Antibody Fv variants against a RelE/StbE family toxin

The starting design is an antibody Fv for which the predictions find no settled position on its target, a type II toxin-antitoxin system mRNA interferase toxin of the RelE/StbE family. All structures and outcomes here are computed, and none has been confirmed by experiment.

Target sequence: MNYKAQFSEEFLKIAKKLKEKDPELLKRLQSKVEEIIKQPEHYKPLRGQMKGLRRAHVGKFVIIFKVEEDTVKFVTFKHHNHAYK

Starting design: VH: EVQLVESGGGLVQPGGSLRLSCAASGFTFSDYDMNWVRQAPGKGLEWVGEIEDEEDGGTTHYAESVKGRFTISRDDSKNSLYLQMNSLKTEDTAVYYCARLGSRWDWSSGGYSIDTPWGQGTTVTVSS VL: DIVMTQTPLSLSVTPGQPASISCKSSQSLLLLGVLTLLNWVLQKPGQSPQRLIYEVSNRDSGVPDRFSGSGSGTDFTLKISRVEAEDVGVYYCMQAFGGPTFGQGTKLEIK

Here is the predicted structure of the unmutated complex.
Amino acid sequence: MNYKAQFSEEFLKIAKKLKEKDPELLKRLQSKVEEIIKQPEHYKPLRGQMKGLRRAHVGKFVIIFKVEEDTVKFVTFKHHNHAYK
Amino acid sequence: EVQLVESGGGLVQPGGSLRLSCAASGFTFSDYDMNWVRQAPGKGLEWVGEIEDEEDGGTTHYAESVKGRFTISRDDSKNSLYLQMNSLKTEDTAVYYCARLGSRWDWSSGGYSIDTPWGQGTTVTVSS
Amino acid sequence: DIVMTQTPLSLSVTPGQPASISCKSSQSLLLLGVLTLLNWVLQKPGQSPQRLIYEVSNRDSGVPDRFSGSGSGTDFTLKISRVEAEDVGVYYCMQAFGGPTFGQGTKLEIK
């Protein structure tokens, strides 16, 4: 609704590669990014070493992001097997 | 402070070869994609190519005008970027810059990447 | 390749007056539905290029607030509200959506 979005360099690199390699996954990523920006607090915070971060699923992949004030900060987008390392 | 310093420019005949170097300091070189950009005398800027950071396999991409003739490489242990230029043409005459044209927001560096450093350039002249 | 087209190719401006530079891309520079990967770069006489504006409208650190960028889709504008002598040089728009490409440049001179 009123959230701004910021993207890490890692996140942007992944999106640009998907543009060439898997445009259908990019479409799904884009749709999920738009959902997250509308209601980022819908996704509950992670605990432990990833405290303060949140996750959203896109099939077998996970978006990692955080919310600070009026900004959603997208950290990475990885296959779920690699997202928590 | 971030610095990029190009070297290796000079005069070369058409069909010749030249190797440019770029020494980087003041940032974690291995984390960034690096670019070569050139500027012919009296002309605008032209992107030459890039090499991605080592985590992405060091993949290279080139402008069509140089593909097959130029090769970009990097040595992260020496904080150095290289441009090998073969089969040089008079149209390759330019000042060559190394540059970090990267993302404006970098979570790992604590926020937006505000500076996009460019070197001072090294001059390549291709003529008989 | 994404073609970037600038107009005008040169400007001669009286100090204190505004300047406006237009840039068009041959395709949308929008990524993820929310990010437009369009930058503005200035090359002052005898100097290396430097970025002024990223993501259409964000000024880099140390860039005076008299510089502003706007636009969306394929149409972008850089404005200088009051041109100063130090603003002379060649301004380029640059896209980072694909392999980077630059507009032809706009030479700004003081009249």
């Amino acid at each position: 609704m009123n959230y701004k979005a910021q993207f890490s360099e890692e996140f942007l690199k992944i999106a640009k590669k998907l543009k060439e390699k898997d445009p259908e996954l990019l479409k799904r990523l884009q749709s999920k990014v738009e959902e997250i920006i509308k209601q980022p607090e819908h996704y509950k915070p992670l605990r432990g070493q990833m405290k303060g971060l949140r996750r959203a699923h896109v099939g077998k992949f996970v978006i990692i992001f955080k919310v600070e004030e009026d900004t959603v900060k997208f950290v990475t987008f990885k296959h779920h097997n690699h997202a928590y390392k | 402070e971030v610095q990029l310093v190009e070297s290796g420019g000079g005069l070369v005949q058409p069909g010749g070869s030249l190797r440019l170097s770029c020494a980087a300091s003041g940032f974690t070189f291995s984390d960034y994609d690096m670019n070569w950009v050139r500027q012919a005398p009296g002309k605008g800027l032209e992107w030459v190519g890039e090499i991605e950071d080592e985590e992405d396999g060091g993949t290279t991409h080139y402008a069509e005008s140089v593909k097959g003739r130029f090769t970009i490489s990097r040595d992260d242990s020496k904080n150095s970027l290289y441009l090998q230029m073969n089969s040089l043409k008079t149209e390759d005459t330019a000042v060559y810059y190394c540059a970090r044209l990267g993302s404006r927001w970098d979570w790992s560096s604590g926020g937006y990447s505000i500076d996009t450093p460019w070197g001072q350039g090294t001059t390549v002249t291709v003529s008989s | 390749d994404i073609v970037m087209t600038q107009t005008p190719l040169s400007l001669s401006v009286t100090p204190g007056q505004p300047a406006s530079i237009s840039c068009k891309s041959s395709q949308s520079l929008l990524l993820l539905g929310v990010l437009t990967l369009l930058n503005w770069v200035l090359q002052k006489p005898g100097q290396s290029p430097q970025r002024l504006i990223y993501e259409v409208s964000n000024r880099d650190s140390g860039v005076p607030d008299r510089f502003s960028g706007s636009g969306s889709g394929t149409d972008f504008t850089l404005k200088i509200s009051r041109v100063e002598a130090e603003d002379v040089g060649v301004y380029y728009c640059m896209q980072a959506f694909g392999g980077p490409t630059f507009g032809q440049g706009t030479k700004l001179e003081i009249k």

Binder residues are marked HC for the heavy chain or LC for the light chain, and residues with neither mark belong to the target. Numbering runs sequentially along each chain and follows no antibody scheme. Each design is made from the running best, initially the starting design, and compared with it.

1. Q: What does LC L35N/F97G do? LC Leu35 lies in CDR-L1 and LC Phe97 in CDR-L3, and without a settled pose neither has contacts that can be assigned.

A: Predicted affinity is lower, and the Fv still has no reliable position. Both mutations remove hydrophobic surface that a loop might bury against the target, but their effects cannot be separated.

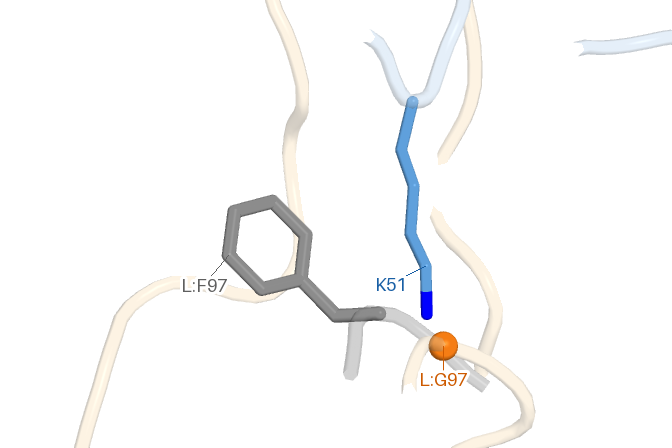
LC F97G with target Lys51, the old binder laid onto the new pose, showing the old side chain in gray, the new residue in orange and the target in blue. The close-ups each come from a single predicted structure, whose polar contacts are dashed; a bond that most other predictions lack is treated as absent in the text.

2. Q: What if LC Leu35, with no defined partner on the target, is changed alone by LC L35P?

A: This design is expected to be a weaker binder. Its placement stays uncertain, so contacts cannot explain the result. Proline restricts the backbone and lacks leucine's reach, and either could matter in this loop.

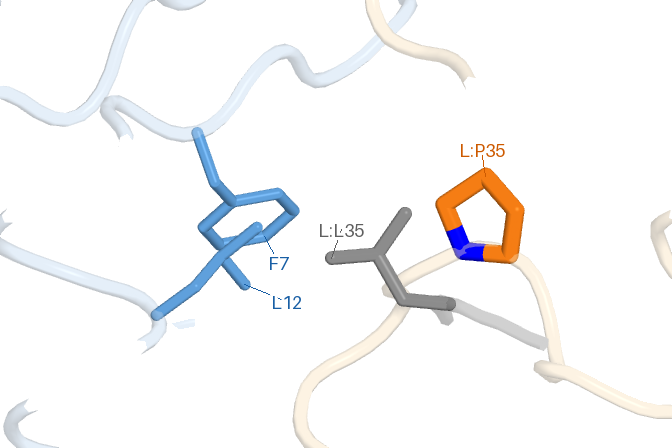
LC L35P, with target Phe7 and Leu12.

3. Q: How does HC D31R fare together with LC L35W? The first reverses a charge in CDR-H1 and the second enlarges a CDR-L1 side chain, at positions whose contacts are undetermined.

A: The pair lowers predicted affinity, and no dependable pose emerges. Designs with asparagine, proline and tryptophan in place of LC Leu35 all fall behind, which suggests that leucine suits the position, though only proline is tested alone.

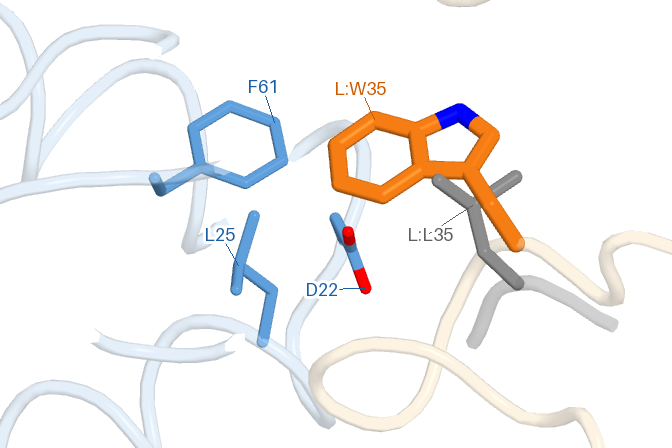
LC L35W with target Asp22, Leu25 and Phe61, the old binder laid onto the new pose.

4. Q: What follows from HC D106Y in CDR-H3 with LC G33D in CDR-L1? Neither original residue can be placed against the target with confidence.

A: A weaker binder is expected, so the starting design remains the running best. The pose is again unresolved. One loop loses a charge while the other gains one and gives up a flexible glycine, and there are no trustworthy contacts to show which matters.

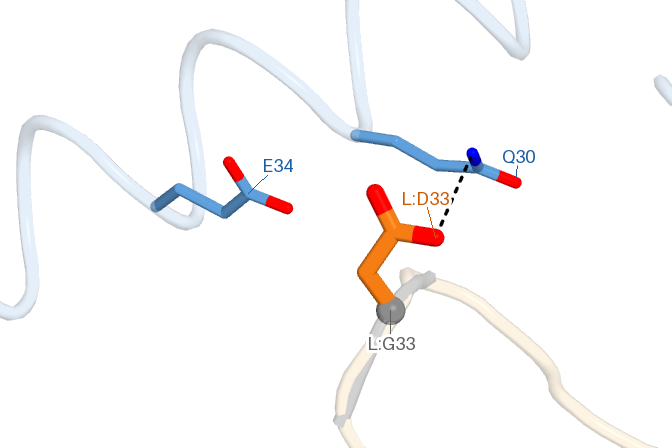
LC G33D, with target Gln30 and Glu34.

5. Q: LC Leu31 in CDR-L1 likewise has no assignable contacts. What happens when LC L31F gives it an aromatic ring?

A: Predicted affinity is higher, and this design becomes the running best. The Fv now takes a well-defined pose, with LC Phe31 lying against target Leu12, Ala15, Lys16, Lys19 and Leu26. These helical residues offer a nonpolar surface that includes the long carbon stems of the lysines. A broad, flat ring probably covers it better than leucine can, helping to fix the antibody in place.

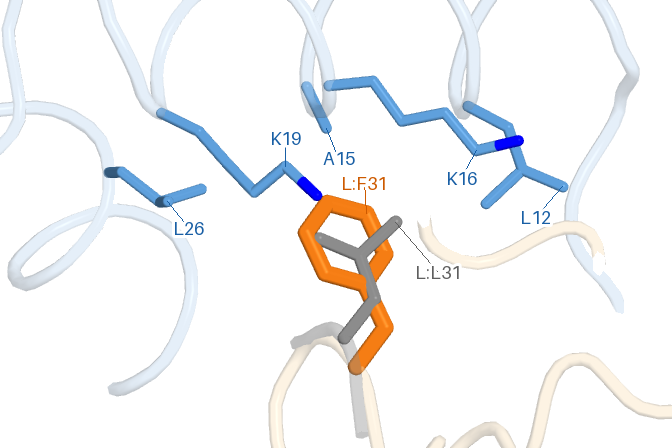
LC L31F, with target Leu12, Ala15, Lys16, Lys19 and Leu26.

6. Q: In this pose LC Leu37 of CDR-L1 just grazes target Leu12 and Lys16. What is the effect of LC L37D?

A: The design is expected to be a much weaker binder, and its pose becomes uncertain. Although aspartate could in principle pair with the lysine, it also brings a charge to the edge of the nonpolar patch used by LC Phe31. The leucine may help shape its own loop, too.

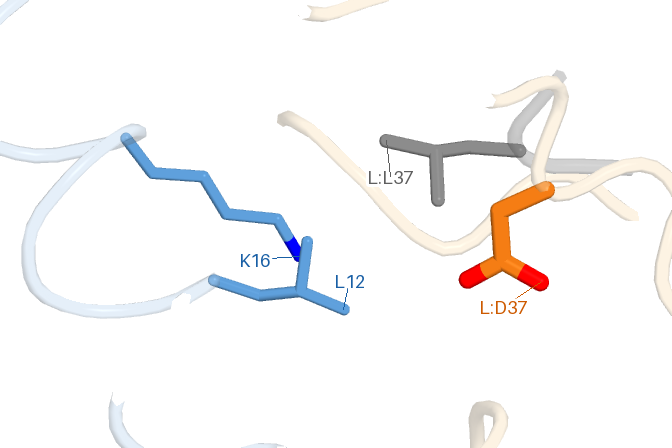
LC L37D, with target Leu12 and Lys16.

7. Q: LC Leu32 in CDR-L1 nestles among target Phe7, Phe11, Ala15 and Leu29. How does the interface respond to LC L32F?

A: Predicted affinity is far lower, and the Fv no longer docks convincingly. The substitution that helps at the neighboring position fails here, probably because branched leucine already fills this hydrophobic recess and a rigid ring does not fit.

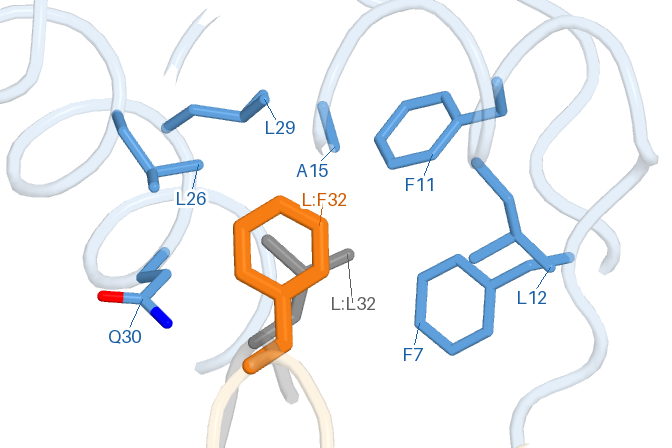
LC L32F, with target residues including Phe7, Phe11, Ala15 and Leu29.

8. Q: HC Ser103 in CDR-H3 hydrogen bonds to target Glu9 through its backbone. What does removing its side chain with HC S103G do?

A: The result is expected to be a weaker binder. HC Gly103 only brushes Glu9, without the hydrogen bond, and HC Trp107 trades contact with target Leu53 for Lys66. Glycine's extra freedom may let the loop shift, which would explain how a side-chain change disturbs a backbone bond.

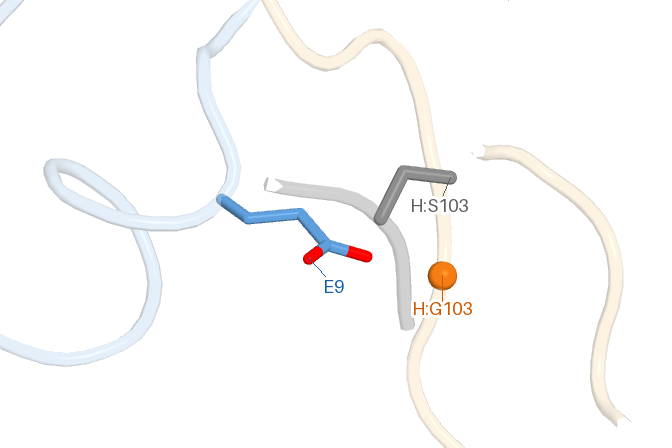
HC S103G, with target Glu9.

9. Q: The backbone of LC Phe97 in CDR-L3 makes a hydrogen bond to target Lys19. What comes of LC F97V?

A: Predicted affinity falls sharply, and the defined pose is lost. Valine is hydrophobic too, but it is smaller and branches close to the backbone. It may fail to support the loop shape that presents this bond to the lysine.

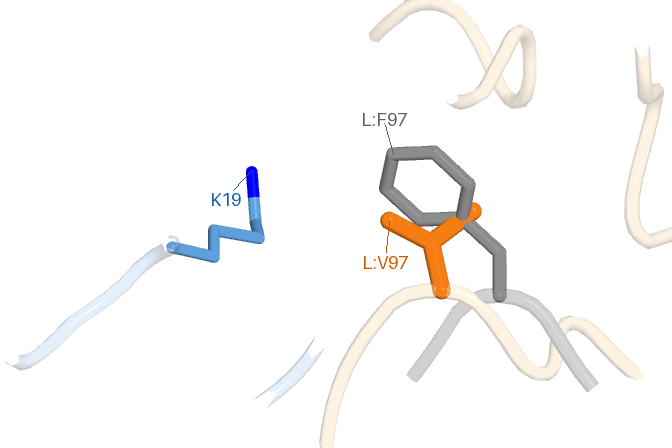
LC F97V, with target Lys19.

10. Q: What about HC D53Q with LC F31W? HC Asp53 in CDR-H2 forms a salt bridge with target Lys13, while LC Phe31 covers Leu12, Ala15, Lys16, Lys19 and Leu26.

A: A far weaker binder is expected, with no reliable placement. Glutamine lacks the charge for the salt bridge, and tryptophan may be too large for the helical patch. Either or both could be responsible.

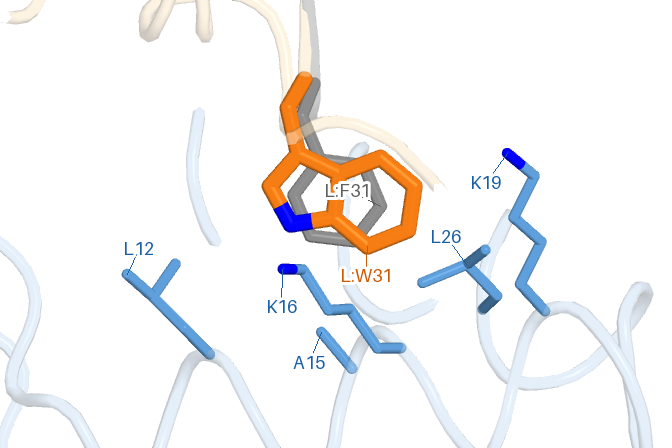
LC F31W, with target Leu12, Ala15, Lys16, Lys19 and Leu26.

11. Q: How does LC L37F/A96E compare? LC Leu37 lightly contacts target Leu12 and Lys16, and LC Ala96 in CDR-L3 hydrogen bonds to the same lysine through its backbone.

A: Predicted affinity is much lower, and the pose cannot be trusted. Both mutations add bulk around Lys16, so crowding is a plausible cause, though neither is isolated. Any attraction between the new glutamate and the lysine is evidently not enough to compensate.

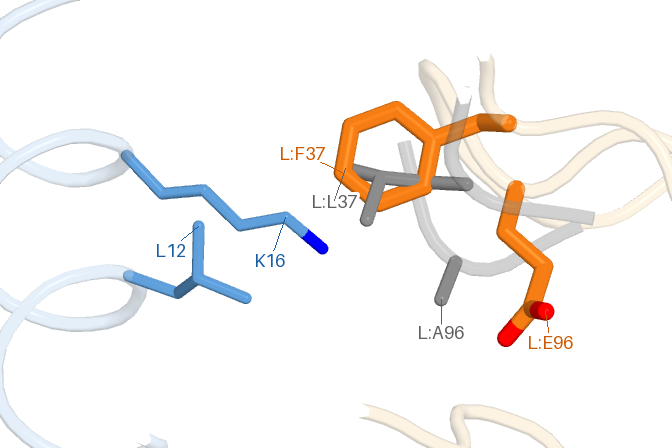
LC L37F/A96E, with target Leu12 and Lys16.

12. Q: LC Gly98 in CDR-L3 makes only glancing contact with target Lys19. What happens when LC G98V adds a side chain?

A: This design is expected to be a much weaker binder, and it finds no settled position. The slight original contact does not explain so large an effect. Glycine may permit a turn that valine cannot, next to the backbone bonds made by LC Ala96 and LC Phe97.

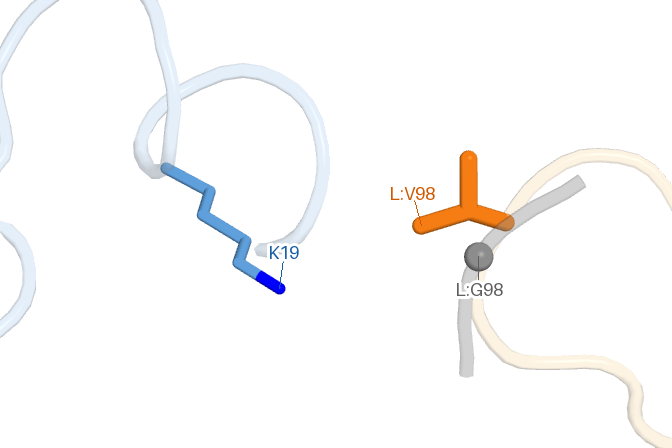
LC G98V, with target Lys19.

13. Q: HC Glu52 in CDR-H2 rests against target Lys13 and forms a salt bridge with Lys17. What does HC E52D change?

A: It makes predicted affinity far lower and leaves the pose undefined. Aspartate keeps the charge but is one methylene shorter, so it may fall short of Lys17 while offering less surface to Lys13. Reach seems to matter here even when charge is preserved.

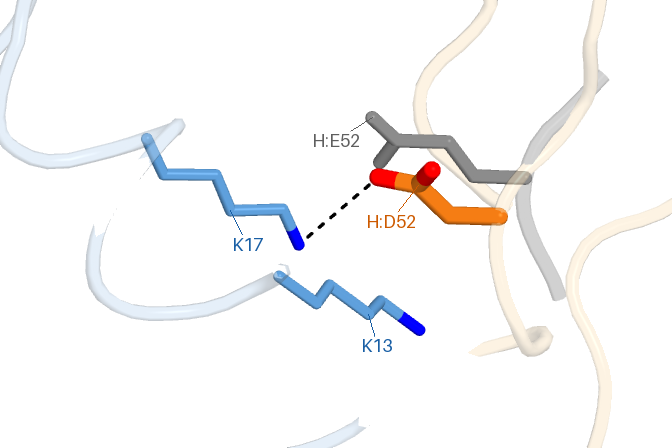
HC E52D, with target Lys13 and Lys17.

14. Q: What is the effect of HC W105N/Y112G in CDR-H3? HC Trp105 lies against target Ser8, Lys73 and Val75, and HC Tyr112 contacts Phe7 and Ser8 while hydrogen bonding to the Phe7 backbone.

A: Predicted affinity is much higher, and both mutations join LC L31F in the running best. HC Asn105 has no persistent target contact, but the backbone of HC Gly112 hydrogen bonds to Glu9. New backbone-to-backbone bonds link HC Arg104 with Glu10 and HC Asp106 with Glu9, and HC Trp107 leaves Leu53 and meets Gln6. An unfavorable approach between HC Asp33 and Glu9, both negative, also disappears. Shedding the bulky rings probably lets the loop settle its backbone against the start of the target helix, although neither mutation can take the credit alone.

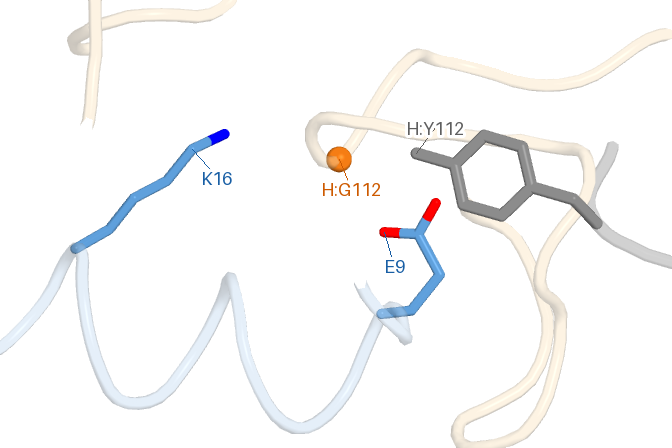
HC Y112G with target Glu9 and Lys16, the old binder laid onto the new pose.

15. Q: HC Ser103 now only skims target Glu9. What does HC S103N do in this setting?

A: Predicted affinity is essentially unchanged, and the running best keeps its serine. Asparagine touches Glu9 just as lightly. Elsewhere HC Glu52 gains packing against Lys13, while HC Arg104 loses its backbone bond with Glu10. These shifts may offset each other, and the position seems to accept either small polar side chain.

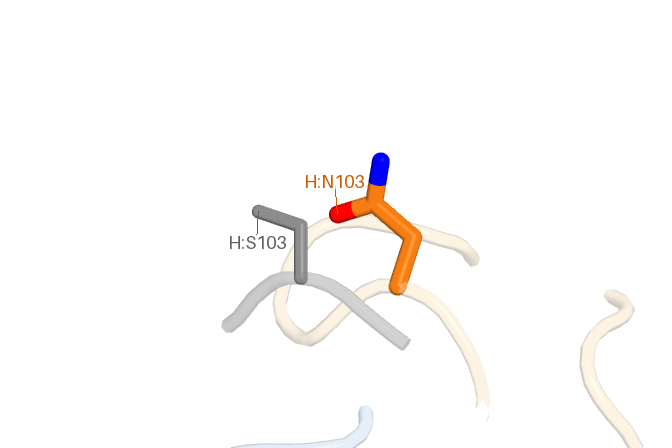
HC S103N, with no target residue near enough to be drawn.

16. Q: HC Leu101 in CDR-H3 has no consistent contact with the target. How does HC L101G fare?

A: The design is expected to be a stronger binder and becomes the running best. HC Gly101 has no lasting target contact either, but HC Ser108 now sits against Leu12. Meanwhile HC Arg104 loses its backbone bond with Glu10, and HC Trp107 its contact with Val75. This exchange does not clearly explain the gain, which may come indirectly from a loop that is freer to adjust.

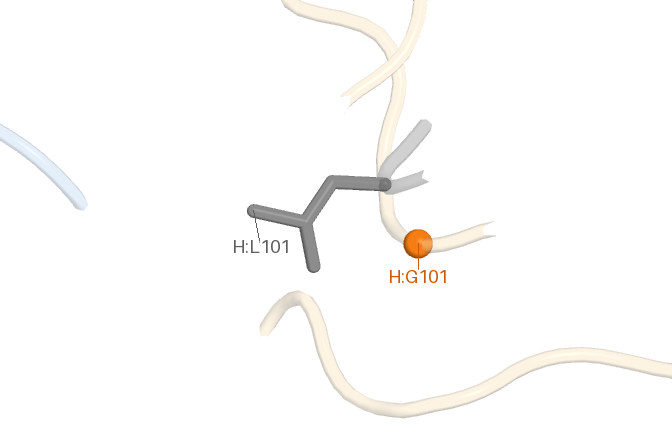
HC L101G, with no target residue within drawing range.

17. Q: What does LC F31W/V34I do to CDR-L1? LC Phe31 still covers target Leu12, Ala15, Lys16, Lys19 and Leu26, and LC Val34 fits against Phe7 and Ile37.

A: Predicted affinity is far lower, so neither mutation is kept. The pose becomes unreliable, perhaps because larger side chains overfill a close-fitting surface. Both designs containing LC Trp31 do badly, which casts suspicion on it, but each carries a second mutation.

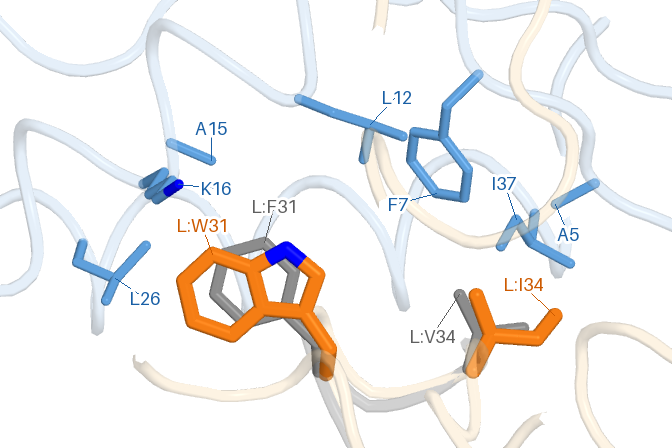
LC F31W/V34I, with target residues including Phe7, Leu12, Ala15, Lys16, Leu26 and Ile37.

The best overall is design 16, which carries LC L31F and HC L101G/W105N/Y112G. It has a confidently modelled interface and is expected to be a much stronger binder than the starting design.

Final design: VH: EVQLVESGGGLVQPGGSLRLSCAASGFTFSDYDMNWVRQAPGKGLEWVGEIEDEEDGGTTHYAESVKGRFTISRDDSKNSLYLQMNSLKTEDTAVYYCARGGSRNDWSSGGGSIDTPWGQGTTVTVSS VL: DIVMTQTPLSLSVTPGQPASISCKSSQSLLFLGVLTLLNWVLQKPGQSPQRLIYEVSNRDSGVPDRFSGSGSGTDFTLKISRVEAEDVGVYYCMQAFGGPTFGQGTKLEIK

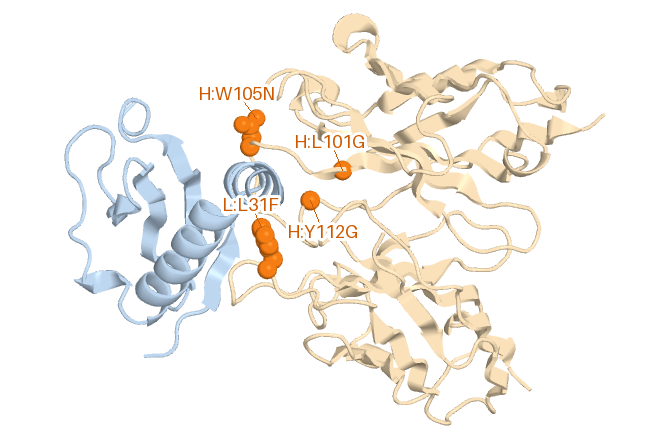
The whole final complex, with the target in pale blue, the binder in pale orange and the side chains that differ from the start as orange spheres.

Against this target, the predictions favor closely sized hydrophobic side chains in CDR-L1. LC Phe31 covers the helical patch around Leu12, Ala15 and Leu26, while LC Leu32, LC Val34 and LC Leu35 gather around Phe7. Beside this patch they favor acidic partners for the target's lysines: HC Asp33, HC Asp53 and HC Asp56 pair with Lys13, and HC Glu52, apparently needing its full length, pairs with Lys17.

They also favor loops that can bring their backbone to the target. LC Ala96 and HC Gly111 bond this way to Lys16, LC Phe97 to Lys19, HC Asp106 to Glu9 and HC Ser108 to Phe7. CDR-H3 does best with glycine at HC position 101 and with smaller residues at HC positions 105 and 112 taken together, while HC Trp107 spreads over Gln6, Phe7, Ser8, Lys66, Lys73 and Phe74.

The predictions disfavor extra bulk at LC Leu32 or LC Gly98, aspartate for LC Leu37 or HC Glu52, valine for LC Phe97, proline for LC Leu35 and, in the loop where it is tested, glycine for HC Ser103. Tryptophan at LC position 31 is probably also best avoided.